A loop histidine, set beside helices bearing both greasy and acidic side chains, was the landmark of this site on a glutaredoxin family protein from Macrococcus. The binder was an antibody Fv, with its heavy chain (HC) and light chain (LC) each numbered sequentially. All structures here were modeled, so every effect on binding is a prediction, not a measurement.

Target sequence: MKELTLLVGNQCGLCNDAKIQIALAQEDADFAVHEININSDAALEEQYFMSIPVLLHNDVVIQEGHIDFVTILEYLSEN

Starting design: VH: QVQLVQSGAEVKKPGASVKVSCKAFGYTFTDYFIHWVRQAPGQGLEWVGWILFYKGITNYAQKFQGRVTMTRDTSISTAYMELSRLRSDDTAVYYCARGSLFRKDLDIWGQGTMVTVSS VL: DIQMTQSPSSVSASVGDRVTIACRASESIRNYLNWYQQRPGKAPQLLIYAASSLQSGVPSRFSGSGSGTDFTLTINSLQPEDFATYYCQQMYNFPYTFGGGTKLEIK

Predicted structure:
């Protein structure tokens, strides 16, 4: 089972939509998601504050900002 | 070429329900959102919610939770919005509008359905 | 809810004028801001998406700018068909709220 990382933050309106899209992808593929709040880590905040939400697999960015379930499923089918 | 066509005007009494339809023409195979937006006479626009057309998953503004139900019939390319326990401040034109999976906008709108709630 | 404040609520202008309409969000919405035109008795029509991107078929006299909280729609060289009400809308977070509208009237 693949494990993906979702980078979120305290001020992240798009994160609500991202969680819906991830749940939609999980209806059609078997994977887990681990959430990390970037505001607890200065390096993550510096790197990602303009990009959140960010969906990662092994440090590869799948998608950022607007996340859609179709893109997630395409990634998982190729990787 | 994509067009959304809505059902005709409705007059309802307080406490009743209304169901508005939105039929898509010129449509592609790609899944899309149908959003519902209302406009009270002489007022601005208010987002009600969306339905993801082929999956049937919905998301409603909290103001309408418990009173709104969005459904669809994929065999006739039609989305529906039902609003229950109507009151006079539900009087509005109700629009359906298309949103793509990949852009955060409402690019195609239906012509609107006037719903009048009066005793 | 993210509040969207438009100003002015109405503006009087002549054909050929340049008009600027402002939209302010109560918190950052980055560039997830749309502009719509609504003519009397008609449905809204998308003009601008992603703050500054012109929708297909929309005349180039329309332009959008801004990011974060402060956004502007500019109409250069107004035409008779541009007299309508204009709405901004954020799609950053639910519910997707609209501004109160700006009515553009002929002077």
């Amino acid at each position: 089972m693949k494990e993906l990382t979702l980078l979120v933050g305290n001020q992240c309106g798009l994160c609500n939509d991202a969680k819906i899209q991830i749940a939609l992808a999980q209806e059609d593929a078997d994977f887990a998601v681990h959430e990390i709040n970037i505001n607890s880590d200065a390096a993550l905040e510096e790197q990602y504050f303009m990009s959140i939400p960010v969906l990662l697999h092994n440090d590869v960015v799948i998608q950022e900002g607007h996340i859609d379930f179709v893109t997630i499923l395409e990634y998982l089918s190729e990787n | 070429q994509v067009q959304l066509v809505q059902s005709g005007a409705e007059v309802k009494k307080p406490g009743a329900s209304v169901k508005v339809s939105c039929k898509a023409f010129g449509y592609t195979f790609t899944d899309y959102f149908i959003h519902w937006v209302r406009q009270a006479p002489g007022q601005g626009l208010e987002w009600v919610g969306w339905i993801l057309f082929y999956k049937g998953i919905t998301n409603y503004a909290q103001k309408f939770q418990g009173r709104v139900t969005m459904t669809r019939d994929t065999s006739i390319s039609t989305a529906y919005m039902e609003l229950s326990r109507l009151r006079s401040d539900d009087t509005a034109v109700y629009y359906c509008a298309r949103g793509s999976l990949f852009r955060k906008d409402l690019d195609i709108w239906g012509q609107g359905t006037m719903v009048t709630v009066s005793s | 809810d993210i509040q969207m404040t438009q100003s002015p609520s109405s503006v009087s202008a002549s054909v050929g004028d340049r008009v600027t309409i402002a939209c302010r969000a109560s918190e950052s919405i980055r560039n997830y801001l749309n502009w719509y035109q609504q003519r009397p008795g008609k449905a809204p029509q998308l003009l601008i998406y992603a703050a500054s991107s012109l929708q297909s078929g929309v005349p180039s006299r329309f332009s959008g700018s801004g990011s974060g909280t402060d956004f502007t729609l500019t109409i250069n060289s107004l035409q008779p068909e541009d007299f309508a009400t204009y709405y901004c809308q954020q799609m950053y977070n639910f519910p997707y709220t609209f501004g109160g509208g700006t009515k553009l009237e002929i002077k």

Binder residues carry an HC or LC label, and the rest belong to the target. Each round was compared with the parent sequence, the best design up to that point.

In round 1, the model suggested that LC M91L left affinity about where it was. Methionine and leucine at this CDR-L3 position both only grazed target Leu14, so there was probably little to gain or lose. The parent sequence was kept.

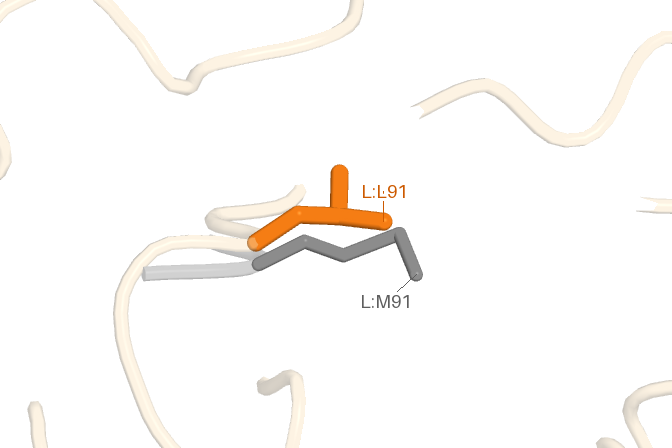
LC M91L has no target residue near enough to draw; close-ups show the old side chain in gray, the new in orange and target residues in blue. Here and below, any dashes link polar atoms that lie close in one sampled model; a bond that most other predictions lack is treated as absent in the text.

Within the binder, round 2's HC F102S change sharply decreased predicted affinity. The CDR-H3 phenylalanine had rested against target Asp68 and Val70, and the variant could not be placed reliably. Serine was probably too short to reach that surface, and it was dropped.

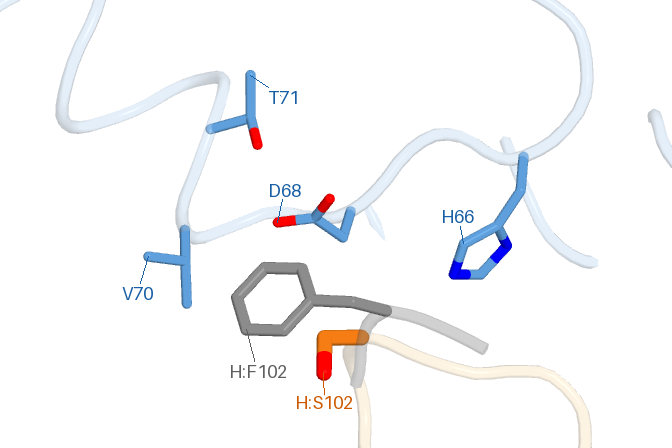
HC F102S is shown with target His66, Asp68, Val70 and Thr71.

LC N93L, in round 3, was expected to lower affinity greatly. The CDR-L3 asparagine had sat against target Gly13, and leucine gave no dependable binding model. A branched, nonpolar side chain may have suited the exposed backbone around glycine poorly. Asparagine stayed.

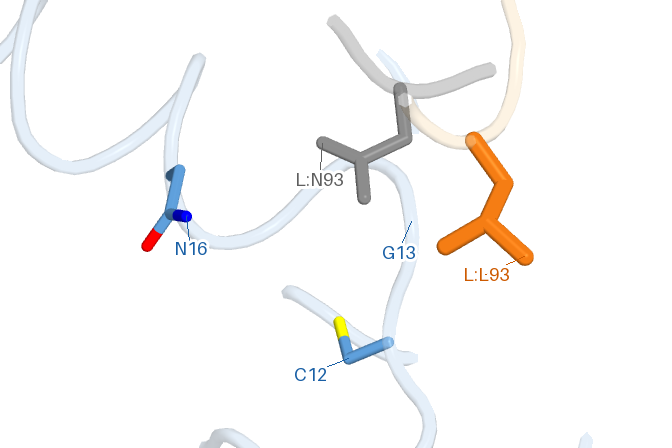
LC N93L is shown with target Cys12, Gly13 and Asn16.

If tested, round 4's LC Y92H was predicted to come out behind the parent sequence. The CDR-L3 tyrosine had covered target Gly13 and Leu14, hydrogen bonding to the Gly13 backbone and pairing its own backbone with that of Leu14. The variant's placement was uncertain, but the smaller, more polar ring perhaps covered this patch less well. Tyrosine was retained.

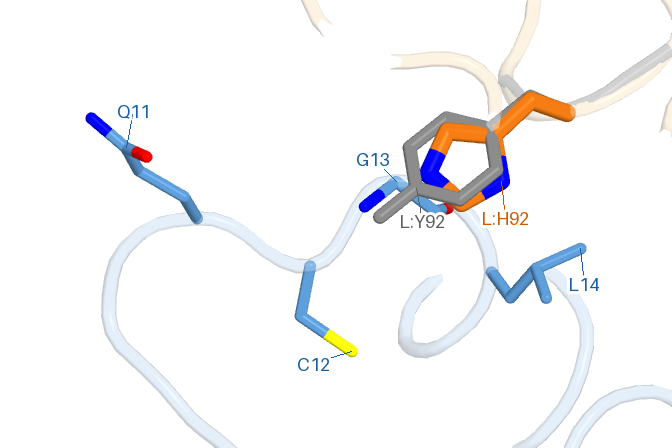
LC Y92H is laid onto the earlier design's pose beside target Gln11, Cys12, Gly13 and Leu14.

In the HC F102K variant of round 5, predicted recognition of the target improved. Lysine gave up phenylalanine's contact with target Val70 but still lay against Asp68, adding a salt bridge to it and a hydrogen bond to Thr71. Its long stem apparently supplied the reach that serine lacked, while its amine matched the polar neighbors. The change entered the parent sequence.

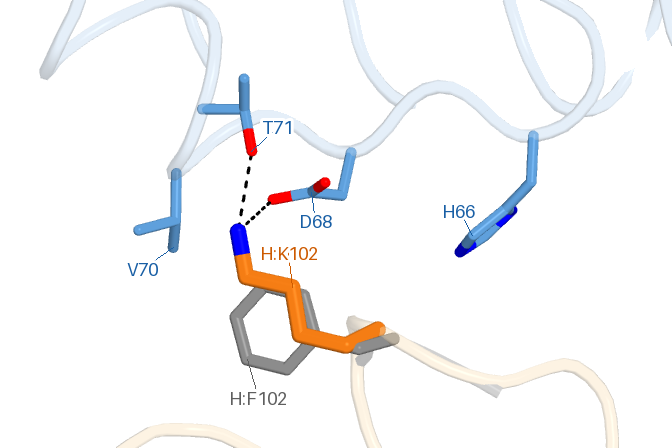
HC F102K is shown with target His66, Asp68, Val70 and Thr71.

Honestly, the LC Y92N mutant of round 6 looked like a long step backward in the predictions. No trustworthy arrangement of the complex emerged. A small amide probably could not replace the broad ring over target Gly13 and Leu14, and the change was set aside.

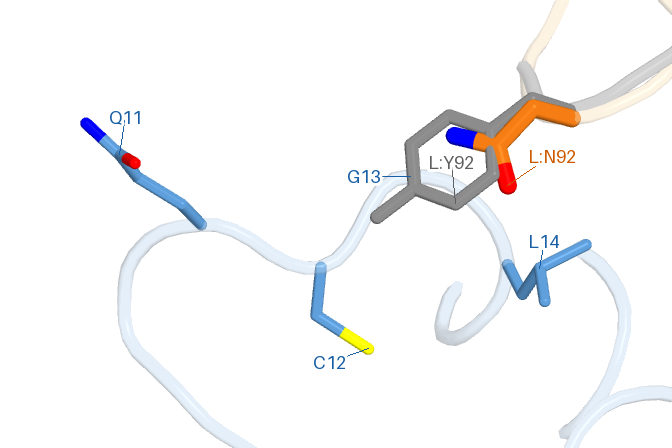
LC Y92N is laid onto the earlier design's pose beside target Gln11, Cys12, Gly13 and Leu14.

In round 7, the model suggested that LC N93L, now alongside HC Lys102, left affinity far lower than before. Replacing the asparagine against target Gly13 again left the binding geometry unresolved. The gain in CDR-H3 evidently did not compensate, and leucine was rejected.

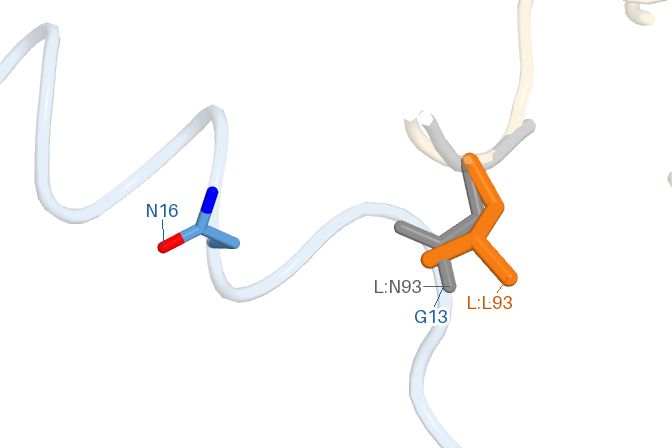
LC N93L is shown with target Gly13 and Asn16.

Round 8's LC Y92F change decreased the binder's computed affinity. Phenylalanine preserved the packing against target Gly13 and Leu14 and the backbone pairing with Leu14, but lost the hydrogen bond to the Gly13 backbone. Since the side chains differ only by a hydroxyl, that bond probably contributed. Tyrosine stayed.

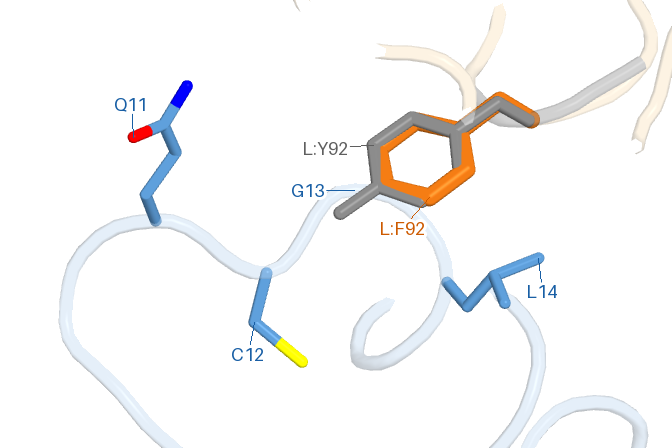
LC Y92F is shown with target Gln11, Cys12, Gly13 and Leu14.

LC Y32E, in round 9, was expected to weaken binding severely. In the parent sequence, this CDR-L1 tyrosine leaned on target Leu14 and hydrogen bonded to the His66 backbone. The variant had no reliable placement and was discarded; a carboxylate was presumably a poor substitute for a ring next to leucine.

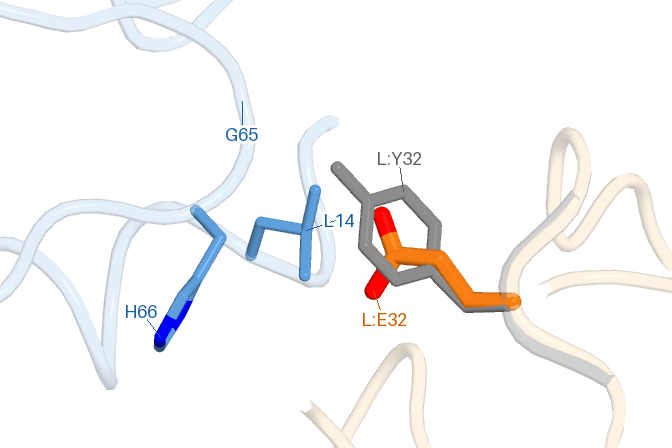
LC Y32E is laid onto the earlier design's pose beside target Leu14, Gly65 and His66.

Put to a test, round 10's HC K55M was predicted to trail the parent sequence. The CDR-H2 lysine had stretched across target Leu24 and Phe69 and formed salt bridges with Glu27 and Asp28. Methionine kept only the Leu24 contact, suggesting that similar length without charge was insufficient at this acidic edge. Lysine was kept.

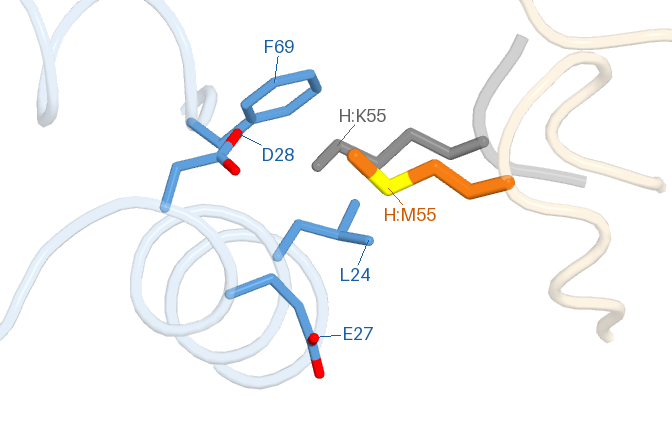
HC K55M is shown with target Leu24, Glu27, Asp28 and Phe69.

In round 11's HC K104R variant, modeled recognition was far poorer than in the parent sequence. The CDR-H3 lysine had formed a salt bridge with target Asp17 and rested against His66. Arginine preserved the charge, yet the complex could not be modeled with confidence, perhaps because its wider guanidinium group did not fit. It was not adopted.

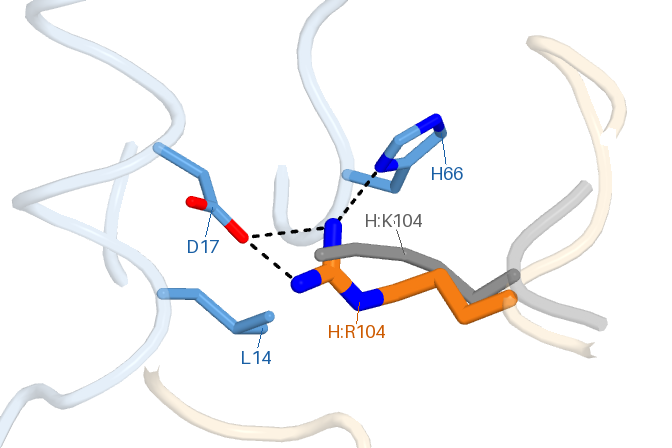
HC K104R is shown with target Leu14, Asp17 and His66.

Honestly, the LC N93E mutant of round 12 looked like a wash in the model. Glutamate maintained the contact with target Gly13, and LC Tyr96 gained a hydrogen bond to target Asp17, without a clear net benefit. The position seemed to tolerate an acid better than leucine, but the parent sequence stood.

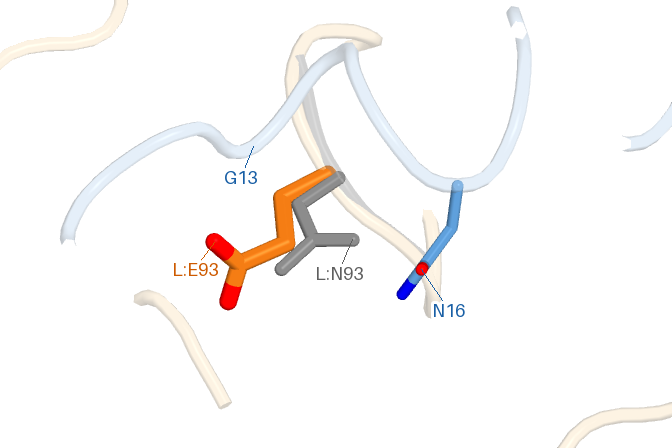
LC N93E is shown with target Gly13 and Asn16.

In round 13, the model suggested that LC N93D left affinity higher than before. Aspartate stayed against target Gly13 and added a hydrogen bond to Asn16, which neighboring LC Phe94 now also touched. One methylene shorter than glutamate, it probably held its carboxylate at a better distance from the target amide. The change was carried forward.

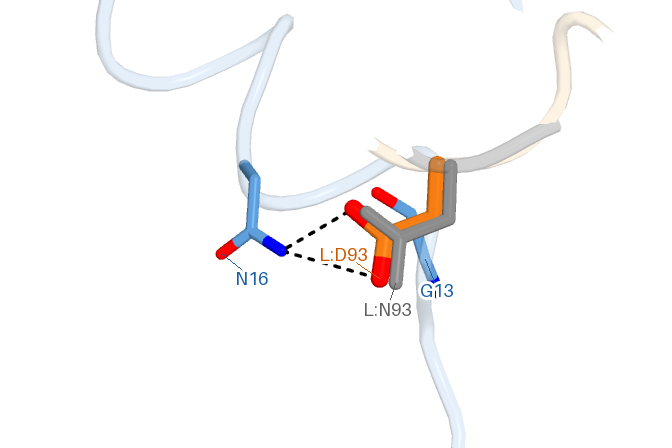
LC N93D is shown with target Gly13 and Asn16.

Within the binder, round 14's HC K104N change greatly decreased predicted affinity. Lysine's packing against target Leu14 and His66 and its salt bridge with Asp17 gave way to a hydrogen bond to His66. LC Tyr32 also lost its bond to the His66 backbone, and LC Asp93 and LC Phe94 lost touch with Asn16. Together with the arginine result, this implied that both charge and shape mattered. Lysine remained.

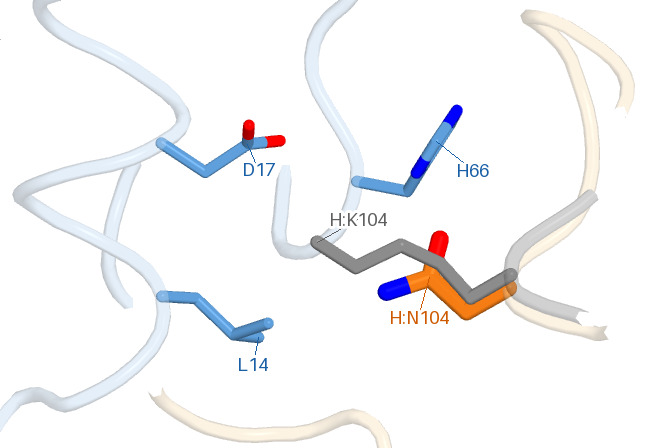
HC K104N is shown with target Leu14, Asp17 and His66.

LC Y92M, in round 15, was expected to lower affinity steeply. Methionine still touched target Leu14 but lost the Gly13 packing and tyrosine's hydrogen bonds. Although LC Tyr32 gained packing against target His66, HC Leu52 left Phe69, and LC Asp93 and LC Phe94 left Asn16. These scattered shifts suggested that the ring helped seat the whole binder. The change was dropped.

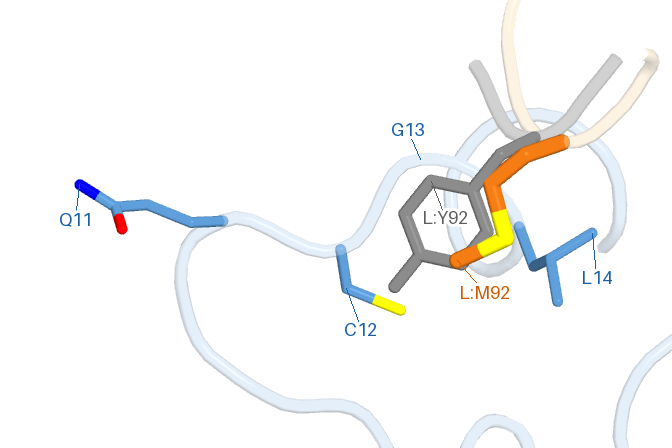
LC Y92M is shown with target Gln11, Cys12, Gly13 and Leu14.

If tested, round 16's HC F33Y was predicted to come out ahead of the parent sequence. The CDR-H1 phenylalanine had only brushed target Gln21, whereas tyrosine hydrogen bonded to it. The added hydroxyl apparently closed the gap to the amide without sacrificing the ring. The change joined the parent sequence.

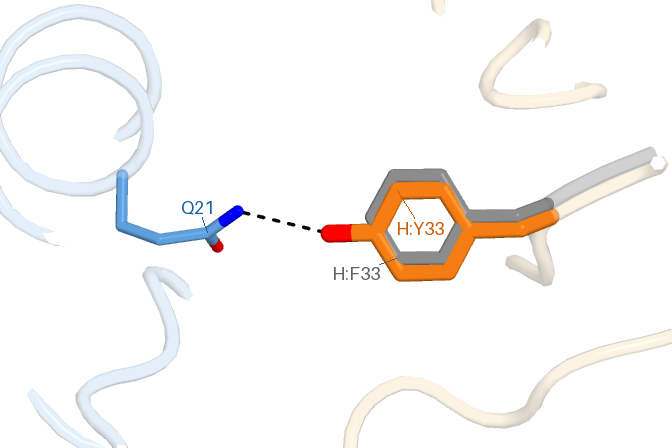
HC F33Y is shown with target Gln21.

In the LC F94S variant of round 17, predicted recognition was poorer. The CDR-L3 phenylalanine had spanned target Asn16, Asp17 and Ile20 along a helix, while serine made no lasting contact. The LC Tyr92 backbone bond to Leu14, the LC Asp93 bond to Asn16 and the HC Leu52 contact with Phe69 also disappeared. The ring probably steadied the surrounding interface, and it was retained.

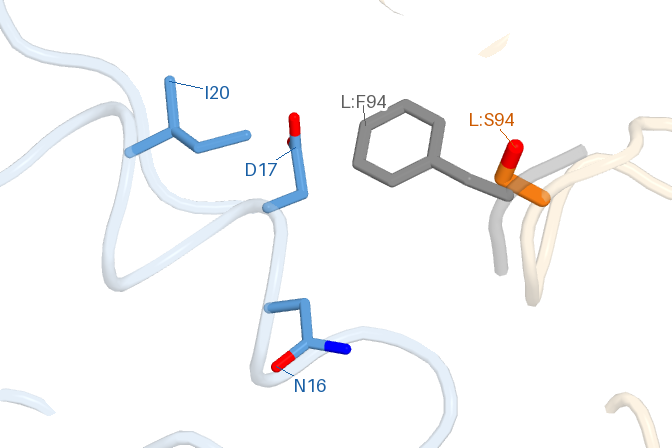
LC F94S is shown with target Asn16, Asp17 and Ile20.

The HC R103K mutant of round 18 honestly looked like a draw in the predictions. Either side chain at this CDR-H3 position merely skimmed target His66, so exchanging one positive residue for another probably disturbed little. The parent sequence was unchanged.

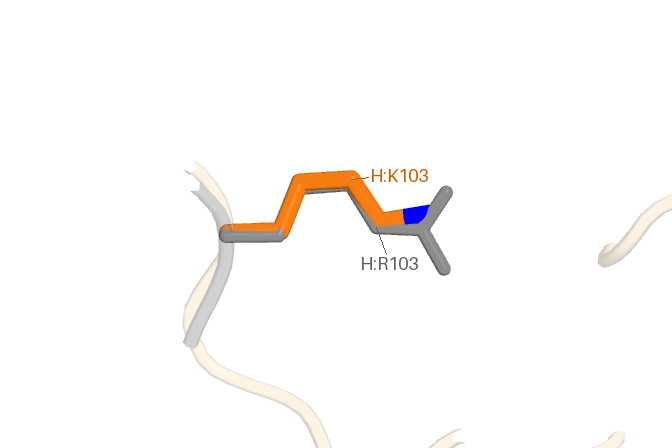
HC R103K is shown with no target residue close enough to draw.

The best design combined HC F33Y, HC F102K and LC N93D. It was predicted to bind far better than the start, and its interface was modeled with confidence.

Final design: VH: QVQLVQSGAEVKKPGASVKVSCKAFGYTFTDYYIHWVRQAPGQGLEWVGWILFYKGITNYAQKFQGRVTMTRDTSISTAYMELSRLRSDDTAVYYCARGSLKRKDLDIWGQGTMVTVSS VL: DIQMTQSPSSVSASVGDRVTIACRASESIRNYLNWYQQRPGKAPQLLIYAASSLQSGVPSRFSGSGSGTDFTLTINSLQPEDFATYYCQQMYDFPYTFGGGTKLEIK

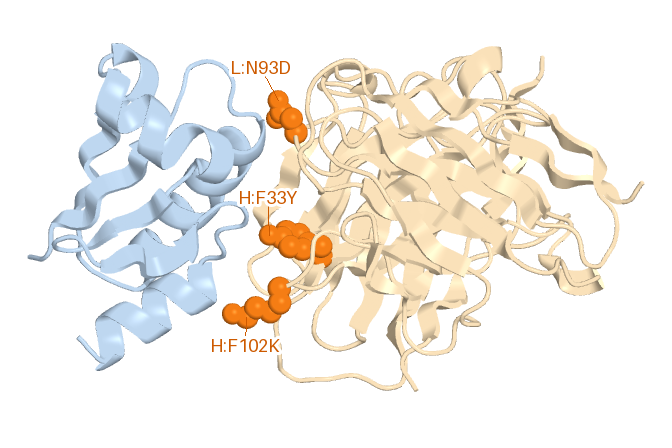
The whole final complex shows the target in pale blue, the binder in pale orange and side chains that differ from the start as orange spheres.

On the heavy chain, the predictions favored lysines facing the target's acids: HC Lys55 at Glu27 and Asp28, HC Lys102 at Asp68, and HC Lys104 at Asp17. Each combined packing with a salt bridge. They also favored the hydroxyl of HC Tyr33 for Gln21. HC Leu52, HC Ile57 and HC Leu101 covered the nonpolar surface of Leu24, Phe69 and Val70, and LC Arg30 bonded to the backbone of Met50 and Ile52, though these binder positions were never varied.

On the light chain, the predictions favored rings around the target stretch from Gly13 to Ile20, supplied by LC Tyr32, LC Tyr92 and LC Phe94, with the short acid LC Asp93 reaching Asn16. They argued against removing those rings, losing even the hydroxyl of LC Tyr92, or placing leucine at LC 93, serine at HC 102 or methionine at HC 55. At HC 104, neither asparagine nor the seemingly conservative arginine was predicted to stand in for lysine.